Target, a PIN-domain nucleic acid-binding protein from Actinomycetes: MLDAEWISKHRSPDFDYLQAFAHYESRLVADRKNRGECGVLAMGQIYRCEVVLDDATPRAIAKEQGIRVTATVPLLCEAIRAKQLTSVMVESLVDNLLEGKYYLPFGRGGFRRHVLEHGLLDWEDLHD

Starting minibinder: DEEDLLASFLSPKKPAELLKAMVIALIRLRRQARKSGEDSQIAFSFNVDEEDDDAYAVVMFEVSKDGKPKISIDLIDDDGDVVFDADD

Predicted starting complex, target first:
Amino acid sequence: MLDAEWISKHRSPDFDYLQAFAHYESRLVADRKNRGECGVLAMGQIYRCEVVLDDATPRAIAKEQGIRVTATVPLLCEAIRAKQLTSVMVESLVDNLLEGKYYLPFGRGGFRRHVLEHGLLDWEDLHD
Amino acid sequence: DEEDLLASFLSPKKPAELLKAMVIALIRLRRQARKSGEDSQIAFSFNVDEEDDDAYAVVMFEVSKDGKPKISIDLIDDDGDVVFDADD
């Protein structure tokens, strides 16, 4: 049940959001589908929220527009450092995301190597 | 209502572990909201049907400065229309 007071459908798209969406769509769709990322960029612009983007192009657009941007892996690494998820849980989540066409900068089974190689976590973080 | 949208796209089409990542995003936002004294929000998207690139969810997590969470979800098809009431 998602009828909790803190869960709701995002309000009907207002004109400003749809306008922003169309703007980002015109910048991103020329040679591939980026509609989810267009929606995220529009939210960042209109509602001034931080956005989670993993592809270089939409990330560059977010930075150009002054939209605060993070990425899936750094966010998950924060969760590991904060002891809210174990590295094993995050590894399983990431592999499931990759199975579902989610974009990440590594393939299945690559999470531990990626975060160590890029200094996002150390060995102590991974032995939780 | 229109089906339990969050449970619908989390259960049959996406790994169940995505919900855990959303919980961690809420924890991060709670810390940020308490630290800044302002509401905090973060947005992300994912494809709701792995075999159909035309449908995706854009989700915004919000945590108020009082620490109360809120999740807002839009389902949007490839044409930018709200999929919520659409039949496939």
């Amino acid at each position: 049940m998602l009828d909790a007071e803190w869960i709701s459908k995002h309000r009907s798209p207002d004109f400003d959001y749809l306008q922003a969406f169309a703007h980002y769509e015109s910048r991103l769709v020329a040679d591939r589908k980026n509609r989810g990322e267009c929606g995220v960029l529009a939210m960042g612009q209109i509602y001034r929220c931080e956005v989670v983007l993993d592809d270089a192009t939409p990330r560059a657009i977010a930075k150009e527009q002054g939209i605060r941007v993070t990425a899936t892996v750094p966010l998950l690494c924060e969760a590991i450092r904060a002891k809210q998820l174990t590295s094993v849980m995050v590894e399983s989540l990431v592999d499931n995301l990759l199975e579902g066409k989610y974009y990440l900068p590594f393939g299945r089974g690559g999470f531990r190597r990626h975060v160590l190689e890029h200094g996002l976590l150390d060995w102590e973080d991974l032995h939780d | 209502d229109e089906e339990d949208l969050l449970a619908s796209f989390l259960s049959p089409k996406k790994p169940a572990e995505l919900l855990k990542a959303m919980v961690i995003a809420l924890i991060r936002l709670r810390r940020q909201a308490r630290k800044s004294g302002e509401d905090s929000q973060i947005a992300f998207s994912f494809n709701v049907d792995e075999e159909d690139d035309d449908a995706y969810a854009v989700v915004m997590f919000e945590v108020s400065k009082d620490g109360k969470p809120k999740i807002s979800i839009d389902l949007i098809d490839d044409d930018g229309d709200v999929v919520f009431d659409a039949d496939d």

All structures and outcomes here were computed, not measured.

## Design 1

According to the structural model, mutating the binder's Ser45 to Pro, Tyr56 to Gln and Val82 to Thr increased binding. In a shifted pose, Pro45 extended its strand's contact from target Gly36 to Glu37 and Val40. Gln56 replaced aromatic packing with hydrogen bonds to the target backbone at Arg32, Arg35 and Gly36, while Thr82 lost contact. Either gain may have helped. This design became the incumbent.

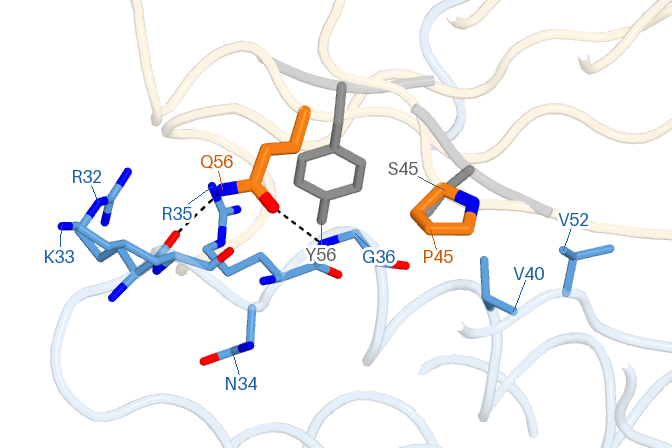
Tyr56 to Gln and Ser45 to Pro near target Arg32, Arg35, Gly36 and Val40, with old side chains gray, new ones orange and target residues blue. In every panel, a dashed line is a polar contact in that particular model; the text follows the consensus of the predictions, so the two can differ.

## Design 2

Glu17 to Asp with Ile73 to Thr was a predicted regression from the incumbent. The shorter Asp17, on the binder's second helix, no longer reached target Tyr102. Thr73 added a backbone hydrogen bond to target His10 as the pose moved, but that apparently did not compensate.

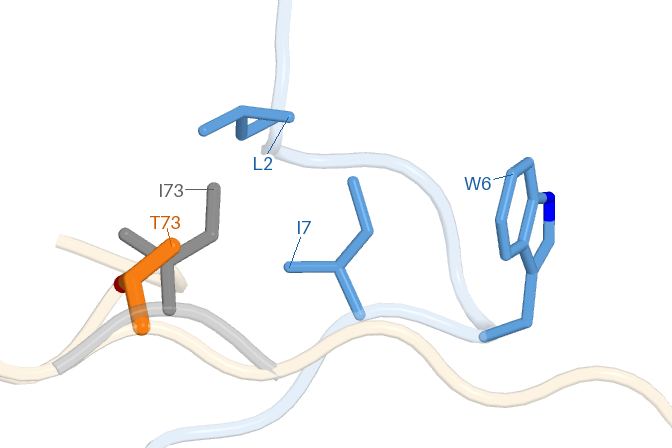
Ile73 to Thr near target Leu2, Trp6 and Ile7.

## Design 3

In silico, Asp1 to Leu, Ala43 to Glu and Glu50 to Arg sharply lowered affinity. No reliable complex emerged. Binder positions 1 and 50 had been peripheral, whereas Ala43 had paired its backbone with the target strand at Glu50 and Val52. A charge there may have been costly, though it was not tested alone.

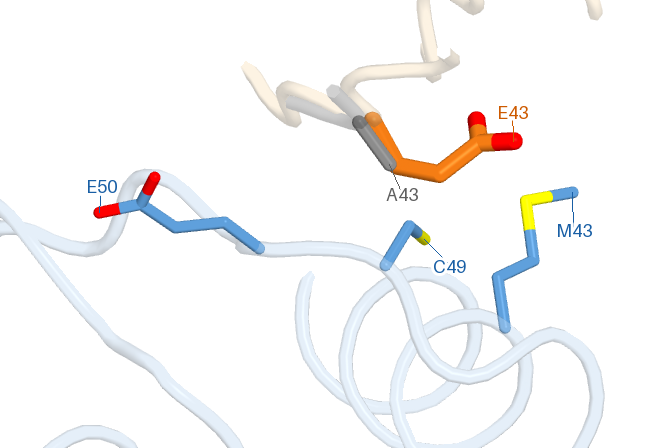
Ala43 to Glu near target Met43, Cys49 and Glu50.

## Design 4

With Ile76 to Glu and Asp79 to Asn, predicted recognition of the target was far poorer, and the binder could not be placed with confidence. Its Asp79 had made no lasting contact, but Ile76, in the same loop, had rested against target Phe21 and Arg35. Putting a carboxylate against that aromatic ring seemed the likelier problem.

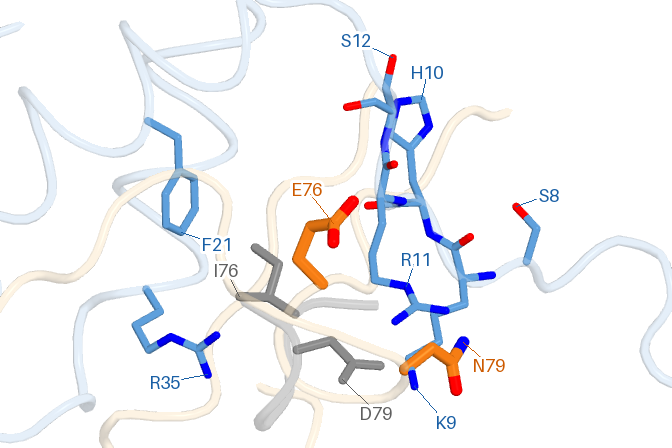
Ile76 to Glu and Asp79 to Asn, overlaid on the incumbent's pose, near target Phe21 and Arg35.

## Design 5

The binder with Glu17 to Met, Lys20 to Asp and Asp74 to Glu was predicted to underperform the incumbent. Met17 traded target Tyr102 for Leu97 and Gly100. Asp20 gave up a hydrogen bond to Tyr102 for one to Asn96, and Glu74 moved from target His10 to Tyr17 and Met43. Losing both links to Tyr102, or placing an acid against target Leu93, may have hurt.

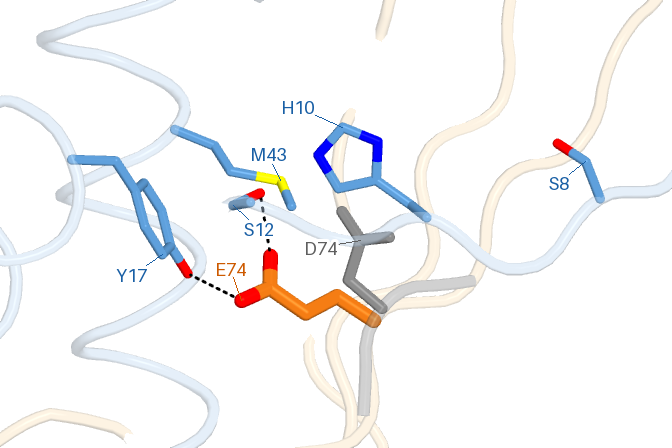
Asp74 to Glu near target His10, Tyr17 and Met43.

## Design 6

According to the model, Asp4 to Phe, Ile24 to Glu and Asp77 to Trp greatly decreased binding, leaving no trustworthy pose. The binder's helical Ile24 had nestled against target Leu75 and Leu76, where burying a charge should be expensive. Asp77 had also hydrogen-bonded through the backbone to target Arg35, so the cause remained uncertain.

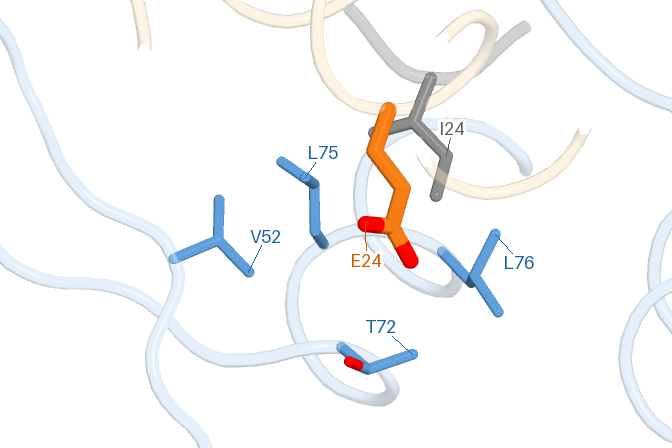
Ile24 to Glu near target Val52, Thr72, Leu75 and Leu76.

## Design 7

Met60 to Trp with Leu75 to Arg brought essentially no predicted change. On the binder's second strand, Trp60 met the same target residues as methionine had, Met43 and Cys49, while position 75 stayed out of contact. The pose shifted, with gains and losses elsewhere that perhaps cancelled. The incumbent stayed.

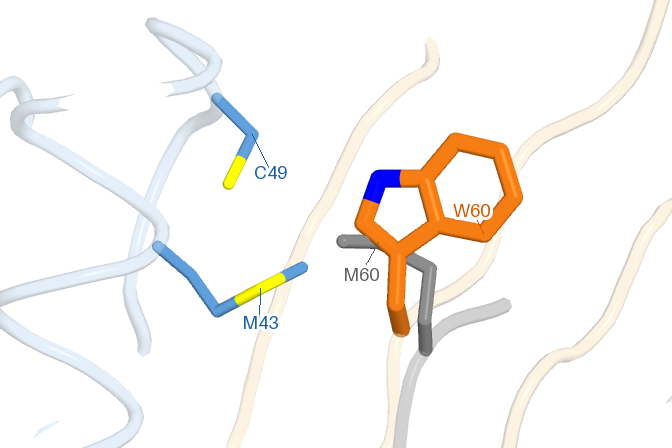
Met60 to Trp beside target Met43 and Cys49.

## Design 8

In silico, Lys20 to Met and Ala21 to Met raised affinity. The binder's Lys20 had lain against target Leu93 and hydrogen-bonded to Tyr102; Met20 instead settled against Leu76 and Leu97. Met21 only grazed target Val52, Thr72 and Tyr102. A flexible, uncharged side chain plausibly suited this leucine-rich surface better. Both mutations entered the incumbent.

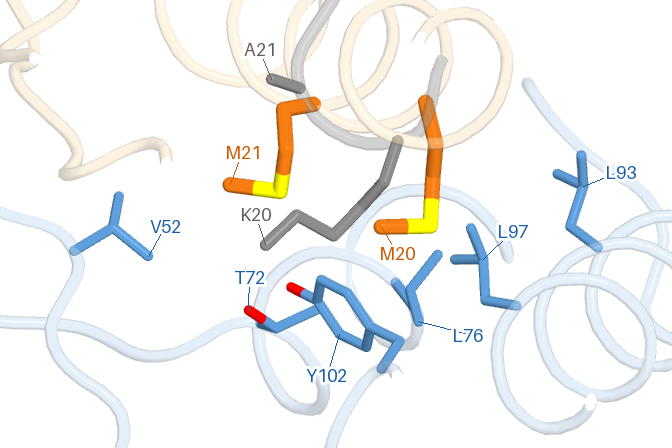
Lys20 to Met and Ala21 to Met near target Leu76, Leu93, Leu97 and Tyr102.

## Design 9

In the variant with Lys13 to Phe and Gln56 to Arg, modelled recognition was much poorer. Phe13 lost the loop's contact with target Gly100. Arg56 gained a salt bridge to target Glu37 and a hydrogen bond to the Lys33 backbone, but the pose shifted and binder Ile24 left target Leu75 and Leu76. That hydrophobic loss may have outweighed the new polar bonds.

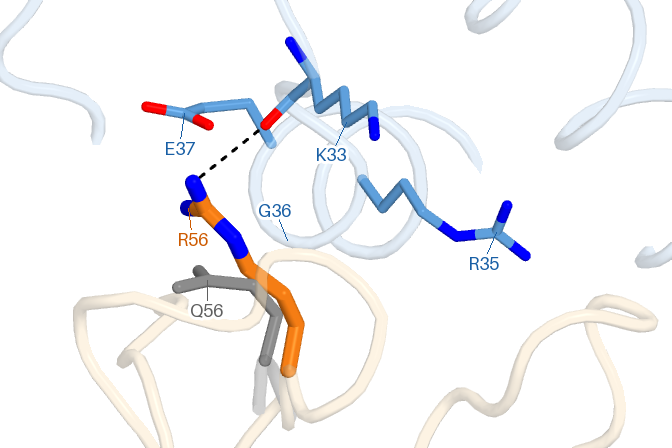
Gln56 to Arg near target Lys33, Arg35, Gly36 and Glu37.

## Design 10

The binder with Lys13 to Leu and Ile42 to Val was predicted to fall far short of the incumbent. Leu13 also lost target Gly100. On the binder's first strand, the smaller Val42 kept target Glu50 but no longer reached Val52, possibly leaving a gap beside the paired strands.

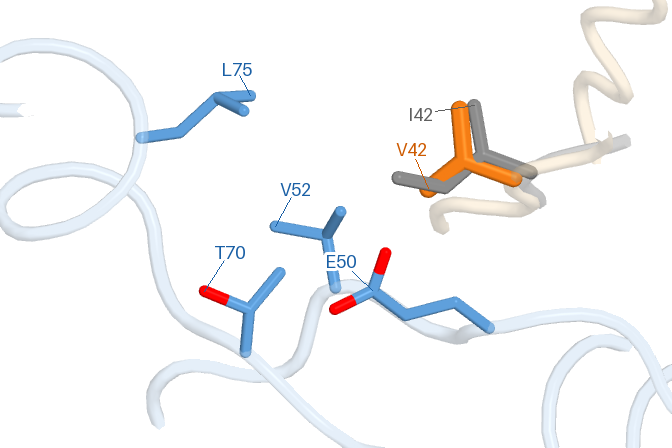
Ile42 to Val near target Glu50 and Val52.

## Design 11

According to the model, Arg28 to His and Ile42 to Leu increased binding. On the binder's helix, His28 replaced salt bridges to target Glu50 and Glu78 with hydrogen bonds, kept its contact with Leu75 and added packing against Glu50. Leu42 retained target Glu50 and Val52. The compact ring may have fitted better between the acids, though neither mutation was isolated. Binder Lys13 lost target Gly100 here too, so that contact seemed dispensable. This design became the incumbent.

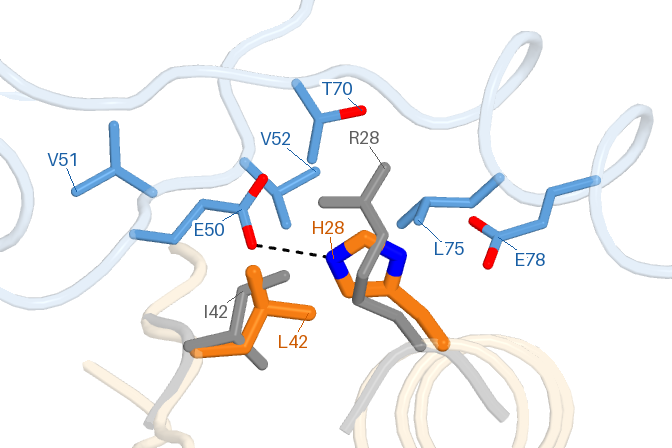
Arg28 to His and Ile42 to Leu near target Glu50, Val52, Leu75 and Glu78.

## Design 12

Ile27 to Phe, Pro45 to Ala and Gln56 to Tyr amounted to a predicted regression. The binder's Phe27 kept target Gln84 and Leu85 but lost Ala79, and Ala45 gave up Glu37 and Val40. Tyr56 added contact with target Arg35. Poorer packing at positions 27 and 45 was a plausible explanation.

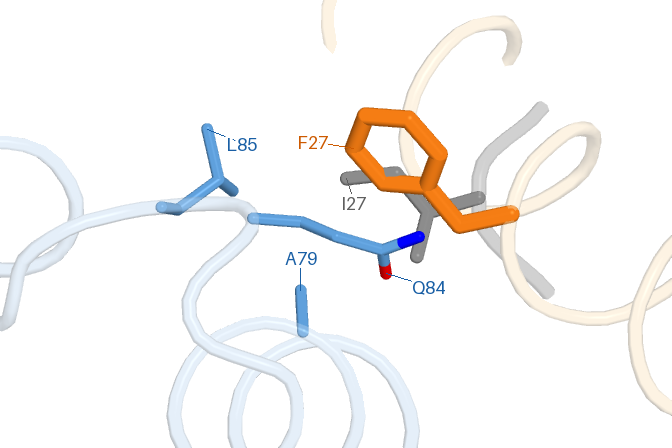
Ile27 to Phe near target Ala79, Gln84 and Leu85.

## Design 13

In silico, Ile24 to Phe and Gly80 to Phe left affinity about the same. Phe24 lost target Leu75, kept Leu76 and reached Ala79, Leu85 and Leu93. Phe80, in a binder loop, turned glancing contacts into packing against target Tyr17, Leu18 and Phe21. Both rings were accommodated, but the extra contact brought no evident benefit, and neither was kept.

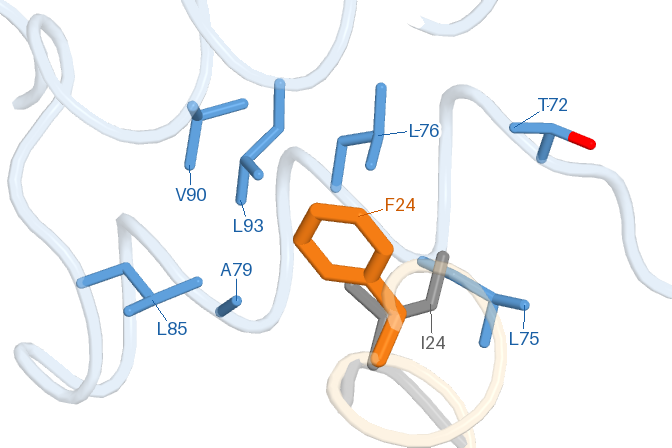
Ile24 to Phe near target Leu75, Leu76, Ala79, Leu85 and Leu93.

## Design 14

With Ile27 to Leu, Ala43 to Glu and Asp53 to Arg, predicted recognition was poorer. Leu27, like phenylalanine before it, lost target Ala79. Glu43 kept its backbone pairing, so glutamate did not necessarily break it, but lay against target Met43 and Cys49. Arg53 forfeited the salt bridge to target Lys33 and put a positive charge near that lysine and Arg32. Any of these could have contributed.

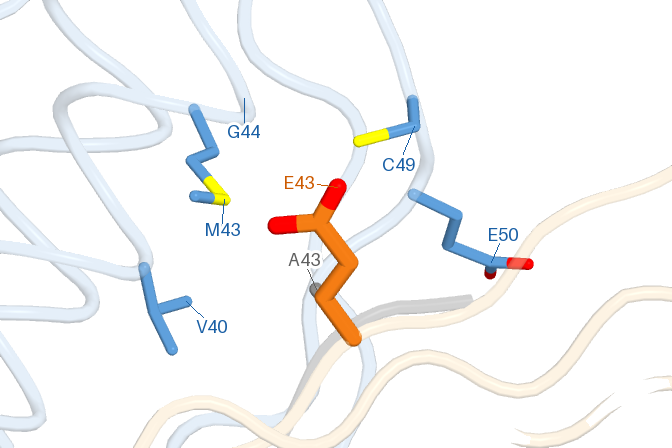
Ala43 to Glu near target Val40, Met43, Cys49 and Glu50.

## Design 15

The binder with Val23 to Ala, Asp54 to Lys and Val83 to Thr was predicted to roughly match the incumbent, which stayed. Ala23 lost target Leu85, and position 83 remained out of contact. Lys54 exchanged a salt bridge with target Arg32 for one with Asp31, suggesting that this loop position could find a partner with either charge.

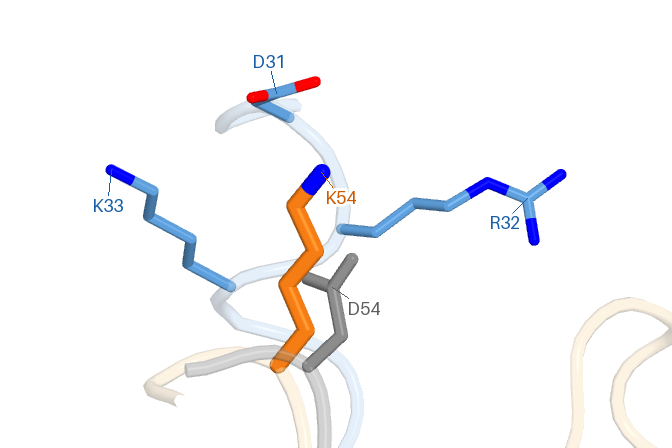
Asp54 to Lys near target Asp31, Arg32 and Lys33.

## Design 16

According to the model, His28 to Arg and Gln41 to Arg decreased binding. Arg28 regained its salt bridges to target Glu50 and Glu78, but binder Arg31 lost Glu78 and Ala82, perhaps because the arginines competed. Arg41 turned to target Tyr47, and its backbone hydrogen bond with Glu50 disappeared, which may have weakened the strand pairing.

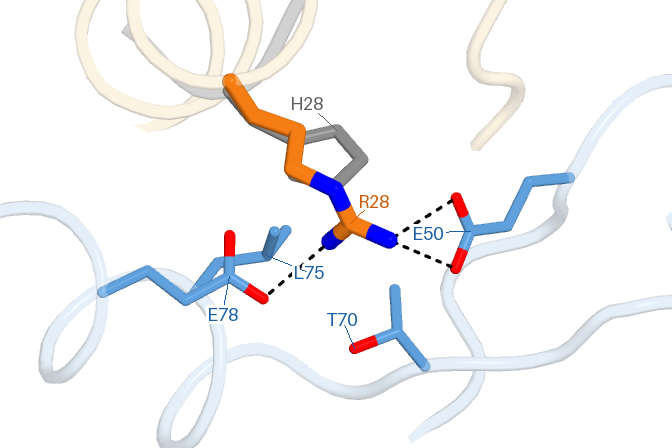
His28 to Arg near target Glu50, Leu75 and Glu78.

## What the target wants

Design 11 was the best overall, with a confidently modelled interface and predicted binding far better than the starting binder's. It carried the mutations of designs 1, 8 and 11.

Final sequence: DEEDLLASFLSPKKPAELLMMMVIALIHLRRQARKSGEDSQLAFPFNVDEEDDDAQAVVMFEVSKDGKPKISIDLIDDDGDTVFDADD

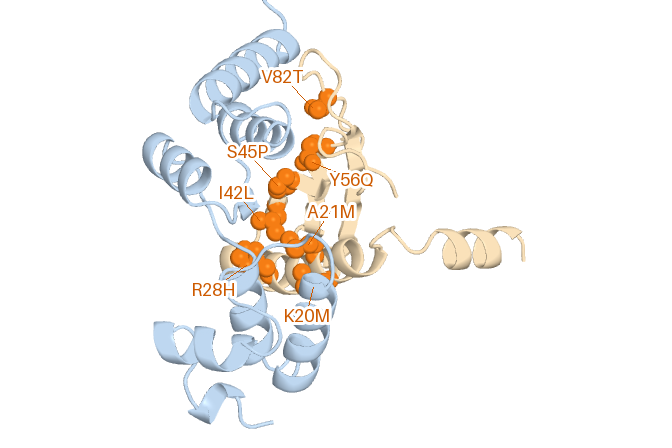
The final complex, with the target pale blue, the binder pale orange and side chains that differ from the start as orange spheres.

Because mutations always came in groups, individual preferences remained inferences. On the binder's helix, the predictions favored hydrophobic residues facing the target's leucines and Ala79: Met20, Ile or Phe at 24, and Ile27. They also favored Glu17 beside target Tyr102, and His28 and Arg31 against the target's acidic Glu50 and Glu78 patch.

In the binder's sheet, they favored intact backbone pairing through Gln41 and Ala43, with Leu or Ile at 42 to reach target Val52. Pro45 and Gln56 suited the target helix around Gly36, while position 60 accepted Met or Trp against target Met43. In the loops, they favored Ile76 against target Phe21 and Asp53 beside Lys33.

The predictions disfavored acids at binder positions 20, 24, 43 and 76, shorter side chains at 17 and 42, hydrophobic replacements for Lys13, and arginine at 41, 53 or 56. Added bulk or a new salt bridge did not by itself ensure better predicted binding.